Substitutions in an antibody Fv against a Burkholderia helix-turn-helix protein

An exposed leucine stood at the centre of this site, sharing a helix with two arginines, so that hydrophobic surface lay right beside positive charge. The target was a helix-turn-helix domain-containing protein from the Burkholderia cepacia complex, and the binder was an antibody Fv.

Target sequence: MSKHHAHTEYFRDGLVVSPSGAELRAIRLSLSLTQPEAAKVVHVDTRTWQKWEGDERGMHPAYLELFLIKTGV

Starting design: VH: QVQLVQSGAEVKKPGASVKVSCKAFGYTFTYSVIHWVRQAPGQGLEWVGWIRIRFGKTNYAQKFQGRVTMTRDTSISTAYMELSRLRSDDTAVYYCARWPNYFVPTGIWGQGTMVTVSS VL: DIQMTQSPSSVSASVGDRVTIACRASESVDYDLNWYQQRPGKAPQLLIYANVLLQSGVPSRFSGSGSGTDFTLTINSLQPEDFATYYCQQLYEPPYTFGGGTKLEIK

Backbone model:
């Protein structure tokens, strides 16, 4: 997986791994985004994003992949 | 090896401007946010603002609004902070910093640039 | 602006001690908080980000906890190299304010 070595902790066998709430928070804060702004990127409401960061629900890897595509690739 | 390297110390008179540079090494500069933070001698840390490199969007602390301009040149992986109409209480070490992100999970600060404003 | 208040402003402790440093926000910052260490004459260094995540290379004796308005940095088994000033910073809303710092002196 040569193109993804820079973020190995979030990839496993070529698939994006679901982040913990704290890991997702760190990703959002690295872009200086508020929770409403981050939620908008992946078309969810702020409460859904908040539940992901609070570990009340797991963020499906597809949302993380979409977020990364739209914010950093 | 992720690194931020800043320009050298500056001595300025009141009313002048200073432009500090911050060159990034070892990561993809475009996908980051650079924060600027200052520290007056013997004092704590004060946030000046940030620049989102890819889009060029900035956010400045209100006390610097109108005097600070943050820019970047992606071709040389360099961010800049310019502070105008300097006064003696702008004397400080100015730091650039980045936080851990998805691509590079390493937060790092530049070495600092001393800006001295004296008559 | 969100005000960040650190306590104590300074502390003296012995090698091997457990030290806690408090950081209080004037309004909730959720979990959006970083901790930094600054050794004399050096740039700050990131210790803990997103409240609880250790920066790579930071010893496990450091930990962060808390939420909302009340946060704690804990150093278990204090070492001589931990002599420094520690700062918290909220990242909830701009301006991203820092606490006033806590100077840790080792006896």
């Amino acid at each position: 997986m040569s193109k993804h070595h820079a973020h190995t902790e979030y990839f496993r066998d070529g698939l994006v791994v679901s982040p913990s709430g704290a890991e997702l928070r760190a990703i959002r804060l690295s872009l200086s985004l508020t929770q409403p702004e981050a939620a908008k990127v992946v078309h969810v409401d702020t409460r859904t994003w908040q539940k992901w960061e609070g570990d009340e629900r797991g963020m499906h890897p597809a949302y993380l992949e979409l977020f990364l595509i739209k914010t950093g690739v | 090896q992720v690194q931020l390297v800043q320009s050298g110390a500056e001595v300025k008179k009141p009313g002048a401007s200073v432009k500090v540079s911050c060159k990034a090494f070892g990561y993809t500069f475009t996908y980051s946010v650079i924060h600027w933070v200052r520290q007056a001698p013997g004092q704590g840390l004060e946030w000046v603002g940030w620049i989102r490199i890819r889009f060029g969007k900035t956010n400045y602390a209100q006390k610097f609004q109108g005097r600070v301009t943050m820019t970047r040149d992606t071709s040389i992986s360099t961010a800049y902070m310019e502070l105008s109409r300097l006064r003696s209480d702008d004397t400080a070490v100015y730091y650039c910093a980045r936080w851990p992100n998805y691509f590079v999970p390493t937060g790092i600060w530049g070495q600092g640039t001393m800006v001295t404003v004296s008559s | 602006d969100i005000q960040m208040t650190q306590s104590p402003s300074s502390v003296s402790a012995s090698v091997g001690d457990r030290v806690t440093i408090a950081c209080r926000a004037s309004e909730s910052v959720d979990y959006d908080l970083n901790w930094y260490q600054q050794r004399p004459g050096k740039a700050p260094q990131l210790l803990i980000y997103a409240n609880v995540l250790l920066q790579s290379g930071v010893p496990s004796r450091f930990s962060g906890s808390g939420s909302g308005t009340d946060f704690t940095l804990t150093i278990n088994s204090l070492q001589p190299e931990d002599f420094a000033t520690y700062y918290c910073q909220q990242l909830y809303e701009p301006p991203y304010t820092f606490g006033g710092g806590t100077k840790l002196e080792i006896k």

All structures and binding effects here were computed and would need confirming by experiment. Numbering is sequential along each chain. Binder residues are marked heavy or light, and the rest belong to the target.

In the starting model, the light chain covered the helix from A22 to that leucine, L29, with light D32 forming salt bridges to R25 and R28. The heavy chain met the following loop at L31 and S32, and the tail at G72 and V73.

The first step was heavy Y102F, which showed essentially no change in predicted affinity compared with the start. In CDR-H3, the tyrosine had rested against H7, Y10 and I27, while the phenylalanine lay against Y10, F11, I27 and L68. The hydroxyl seemed dispensable on this mostly hydrophobic patch. The start remained the working design, which changed only when a variant improved on it.

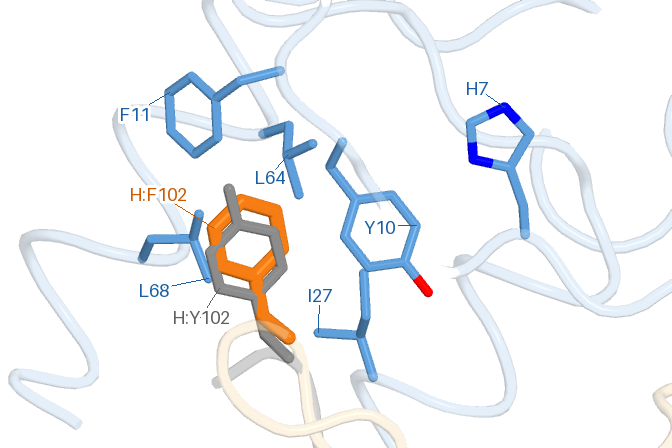
Heavy Y102F near Y10, F11, I27 and L68, with the old side chain gray, the new one orange and target residues blue. These views use one predicted model apiece and draw its polar contacts as dashes; the text counts only contacts that most of the models share.

When heavy V33H/R54F/P105K went in, predicted affinity fell sharply. Heavy V33 had packed against L31, heavy R54 had grazed T71 and G72, and heavy P105 had brushed A6. The variant could not be placed reliably on the target, and no single substitution could be blamed.

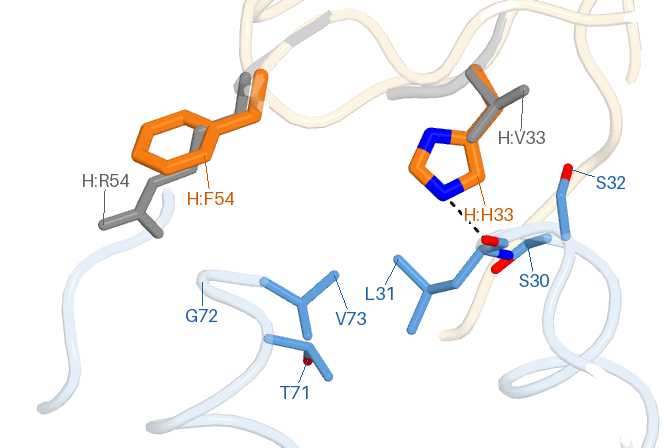
Heavy V33H/R54F with target L31, S32, T71 and G72.

For the light Y31K variant, the interface was predicted to bind far better, and it became the working design. Both side chains lay against R25 from CDR-L1, so the contacts did not explain the gain. Charge alone would have argued against a lysine beside an arginine.

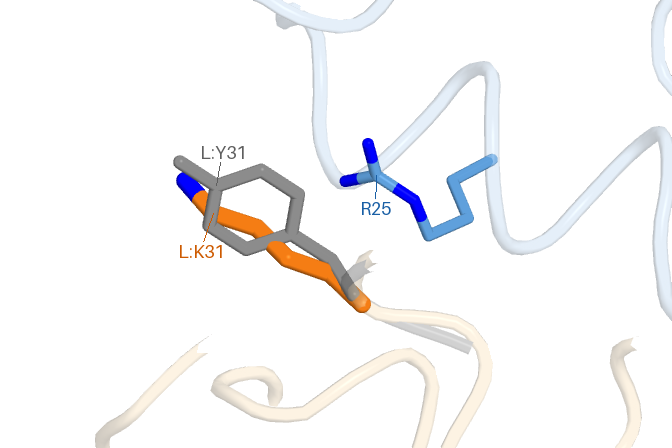
Light Y31K beside target R25.

Compared with this new working design, the binder carrying heavy P100Q showed a large loss of predicted affinity. The proline had only skimmed A26 and S30, and glutamine did likewise while also grazing H7. Proline restricts the backbone, so its value may have lain in shaping CDR-H3.

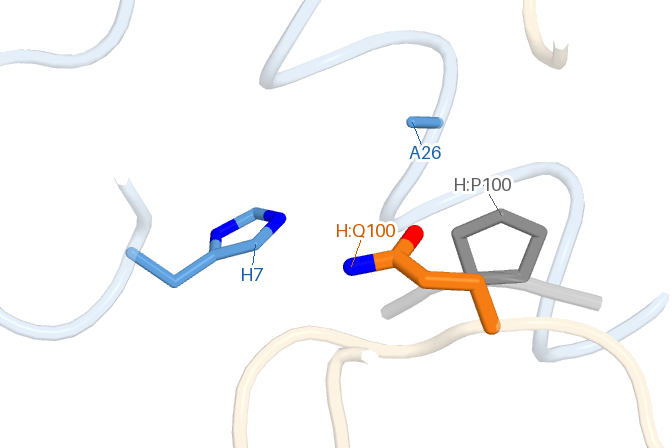
Heavy P100Q with target H7 and A26.

With heavy W50Q in the binder, computed affinity held about level, and the substitution was not kept. The CDR-H2 tryptophan had packed against S32, whereas glutamine hydrogen-bonded to it. A small polar serine could apparently accept either kind of partner.

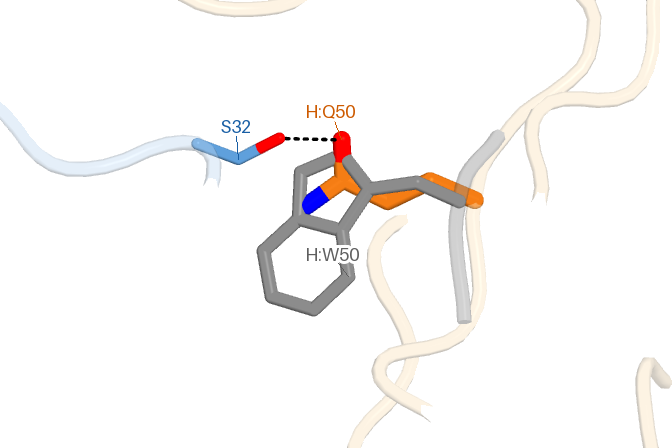
Heavy W50Q beside target S32.

The heavy W50Q/R52L/P100L variant was predicted to bind far worse, with no dependable model of the complex. Heavy R52 had hydrogen-bonded to the backbone of L31, which a leucine side chain cannot do, and the CDR-H3 proline was gone again. Since heavy W50Q alone had been tolerated, suspicion fell on the other two substitutions.

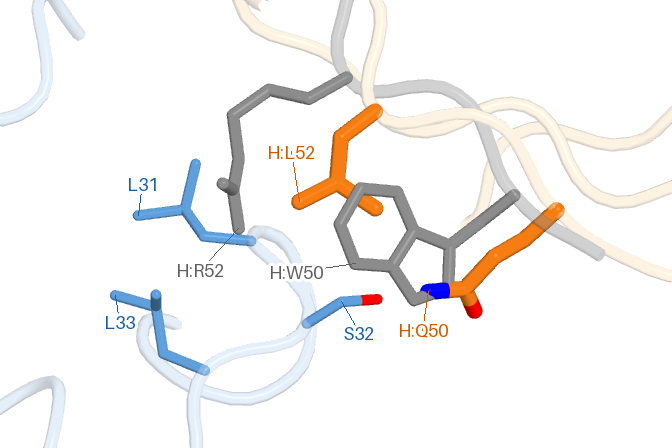
Heavy W50Q/R52L with target L31, S32 and L33.

Against the working design, heavy Y31D/Y102L with light A50F showed a large loss of modelled affinity. Heavy Y31 had leaned on G72 and V73, but aspartate found no lasting partner. Heavy L102 kept I27 and exchanged L64 and L68 for V73, while light F50 met A26 and L29 instead of R25 and A26. The binder shifted, taking light Y49 off A26 and light L53 off A22. A bulky ring may have pushed the light chain off the helix, though that substitution was not tested alone.

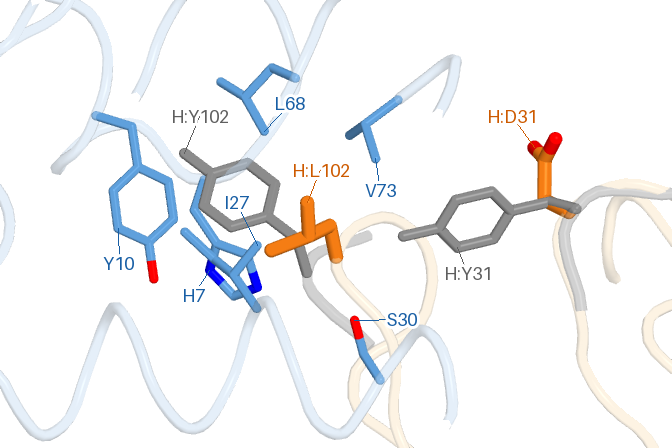
Heavy Y31D/Y102L with target I27, L68 and V73, the old binder superimposed on the new pose.

When light D32E was introduced, predicted affinity dropped steeply. The CDR-L1 aspartate had paired with R25 and R28 and touched L29, all close to the acidic E53. Glutamate preserved the charge, yet no trustworthy binding arrangement emerged. Its extra methylene probably misplaced the carboxylate among these charges.

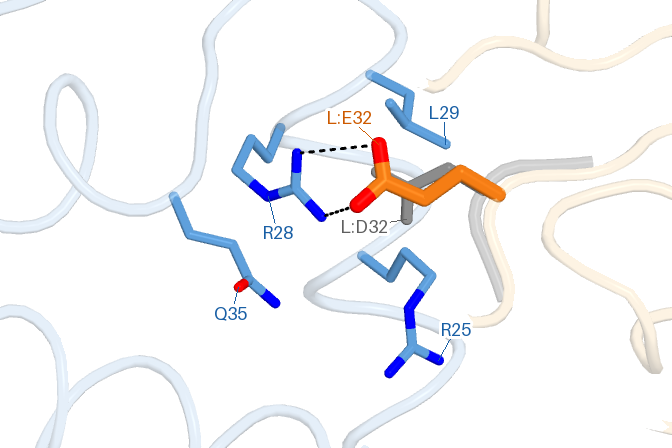
Light D32E with target R25, R28, L29 and Q35.

For light Y96N, the modelled interface bound much as before, and the working design stood. The CDR-L3 tyrosine had only brushed S32, so there was seemingly little to lose. Asparagine made no persistent contact, while heavy V33 picked up packing against S32.

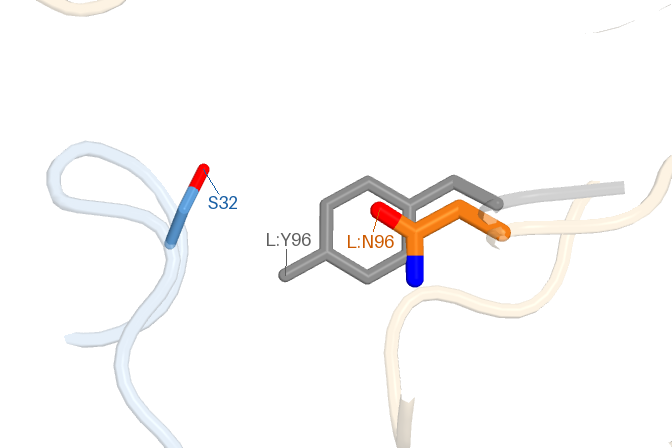
Light Y96N near target S32.

Relative to the working design, the binder carrying heavy N101T gained predicted affinity and was carried forward. Asparagine had scarcely reached S30, whereas threonine packed against both S30 and V73. The backbones of heavy Y102 and heavy F103 now hydrogen-bonded to that of V73, and light Y96 settled onto S32. The short, branched side chain may have set CDR-H3 in a shape suited to pairing with the target's tail.

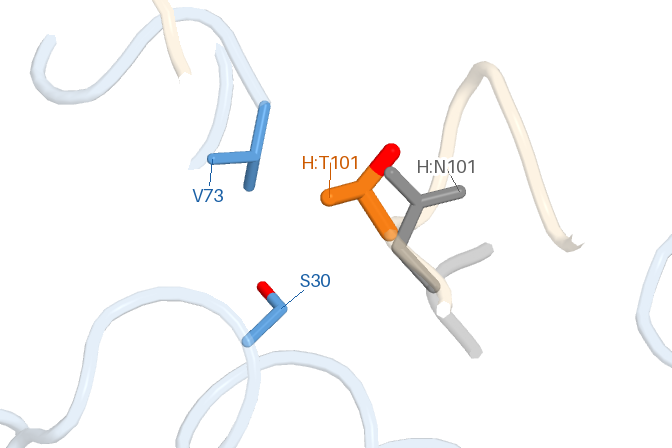
Heavy N101T with target S30 and V73.

Putting light V52Y into that design lowered predicted affinity greatly. The CDR-L2 valine had just grazed A22, and tyrosine packed against both A22 and H4. However, the CDR-H3 backbone bonds to V73 disappeared, as did the packing of light Y96 on S32. New contact at the rim apparently came at the expense of more valuable ones.

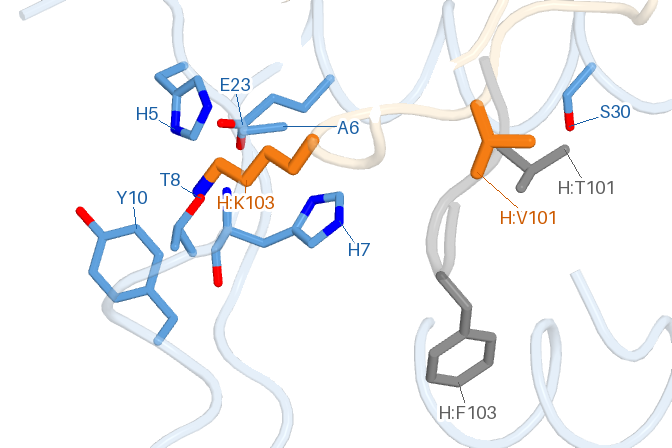
Light V52Y with target H4 and A22.

The heavy W99S/T101V/F103K variant was expected to bind far worse, and its position on the target was uncertain. Heavy W99 had only skimmed L29, but heavy T101 had packed against S30 and V73, and heavy F103 against L68 and V73. Lysine would plausibly suit that hydrophobic patch poorly, although this step could not separate the three effects.

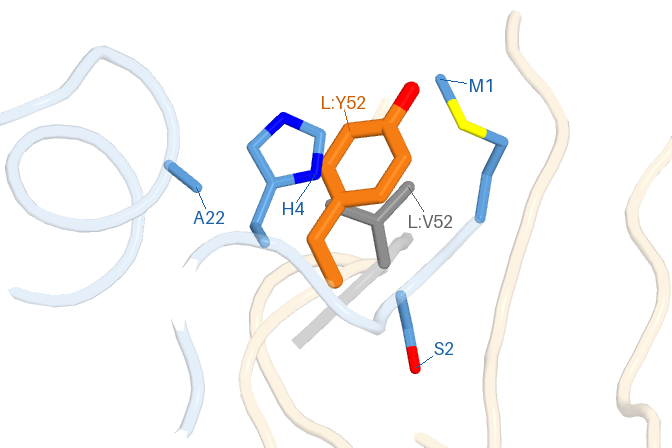
Heavy T101V/F103K with target H7, Y10 and S30, the variant superimposed on the earlier design's pose.

In comparison to the working design, light L53F brought a large loss of computed affinity. Leucine had rested on A22, while phenylalanine spread across H5, A6, A22, E23 and A26, and light Y49 also engaged A6. Meanwhile heavy F103 left L68, and the backbone pairing with V73 was lost. Once again, enlarging a CDR-L2 side chain seemed to disturb the heavy chain's hold.

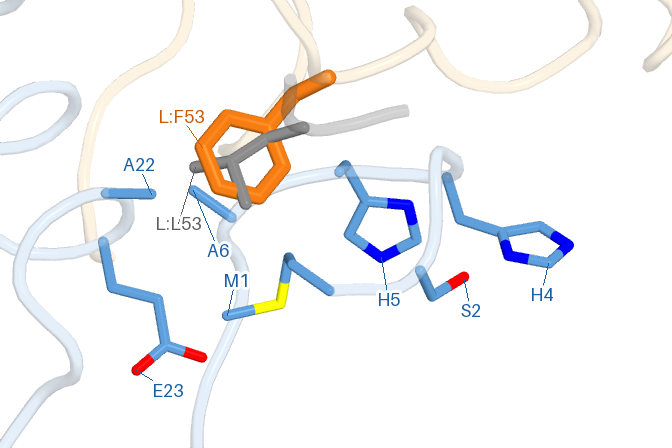
Light L53F with target H5, A6, A22 and E23.

When light L91I went in, predicted affinity fell a long way. Both isomers packed against L29 from CDR-L3, but light D30 lost its hydrogen bond to Q35. Branching nearer the backbone may have nudged the neighbouring loop, though the contacts hardly accounted for so large a fall.

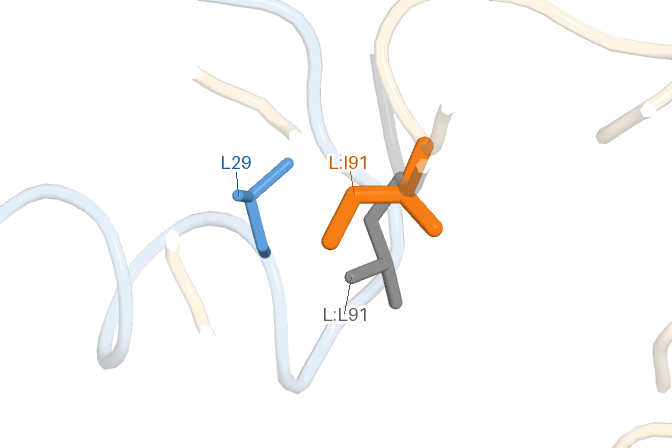
Light L91I beside target L29.

For heavy T101V alone, the interface was predicted to bind far worse. Valine only grazed S30 and no longer packed against V73. The backbone bonds to V73 went too, along with the packing of light Y96 on S32. Valine has nearly threonine's shape, and the earlier asparagine was polar, so the position appeared to need the branch and the hydroxyl together.

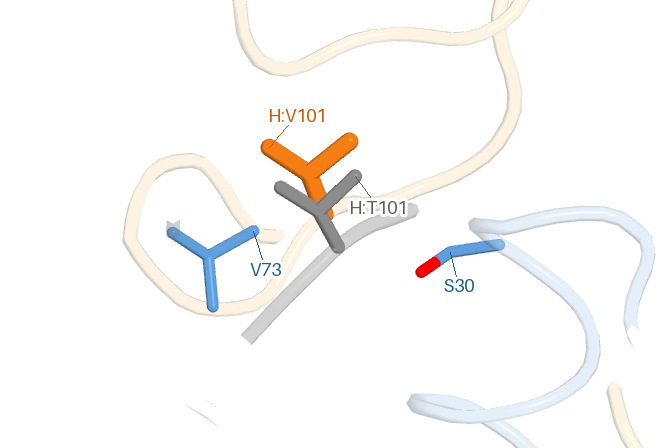
Heavy T101V with target S30 and V73.

Compared with the working design, the binder carrying heavy F55E/W99N and light D30N showed a gain in predicted affinity, and all three were kept. Heavy position 55 had no lasting target contact either way, and heavy position 99 still only brushed L29. Light D30 had made a salt bridge to R25 and a hydrogen bond to Q35, but sat near E53. Asparagine merely grazed Q35, and the charge of light K31 now lay close to R25. Relief of repulsion from E53 may have helped, but the contacts gave no clear explanation, and no substitution could be credited alone.

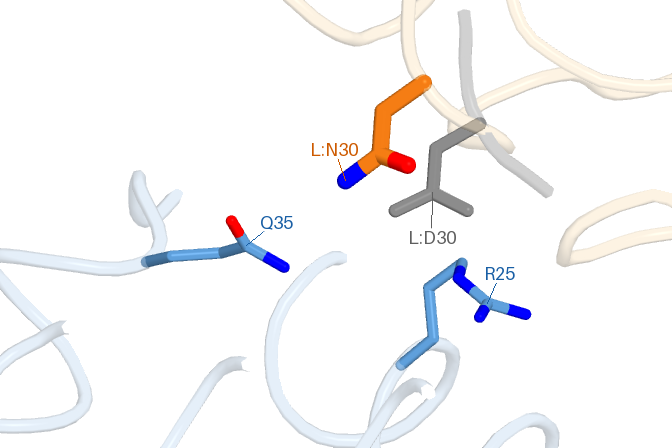
Light D30N with target R25 and Q35.

With heavy P105F added, predicted affinity fell, and the proline was retained. It had made no stable target contact, whereas phenylalanine reached H7, and heavy V33 and heavy R52 gained contacts with S32. But heavy T101 came off V73, and heavy F103 off L68 and G72, suggesting that the proline had helped position CDR-H3.

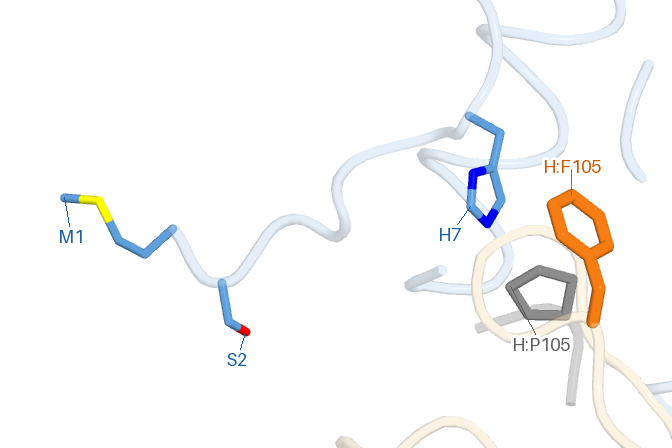
Heavy P105F with target M1, S2 and H7.

The best design overall combined heavy F55E/W99N/N101T with light D30N/Y31K. It was predicted to bind far better than the start, and its interface was modelled with confidence.

Final design: VH: QVQLVQSGAEVKKPGASVKVSCKAFGYTFTYSVIHWVRQAPGQGLEWVGWIRIREGKTNYAQKFQGRVTMTRDTSISTAYMELSRLRSDDTAVYYCARNPTYFVPTGIWGQGTMVTVSS VL: DIQMTQSPSSVSASVGDRVTIACRASESVNKDLNWYQQRPGKAPQLLIYANVLLQSGVPSRFSGSGSGTDFTLTINSLQPEDFATYYCQQLYEPPYTFGGGTKLEIK

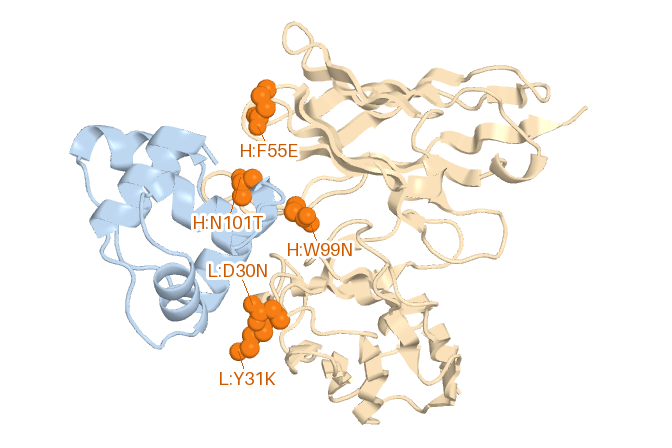
The whole final complex, with the target pale blue, the binder pale orange and side chains differing from the start as orange spheres.

On the helix, the predictions favored a short acidic side chain at light 32 facing R28, leucine at light 91 against L29, and lysine over tyrosine at light 31. Small light A50 and aromatic light Y49 covered A26. At the following loop, heavy H35 and heavy R52 supplied hydrogen bonds, while heavy 50 accepted tryptophan or glutamine. At the tail, they favored threonine at heavy 101, with the CDR-H3 backbone paired to V73 and aromatic rings at heavy 102 and 103 over I27 and L68. Neutral asparagine at light 30 was supported only in combination. The changes to avoid were replacing the prolines at heavy 100 and 105, putting bulky rings at light 52 or 53, and assuming that a conservative swap at light 32, light 91 or heavy 101 would be harmless.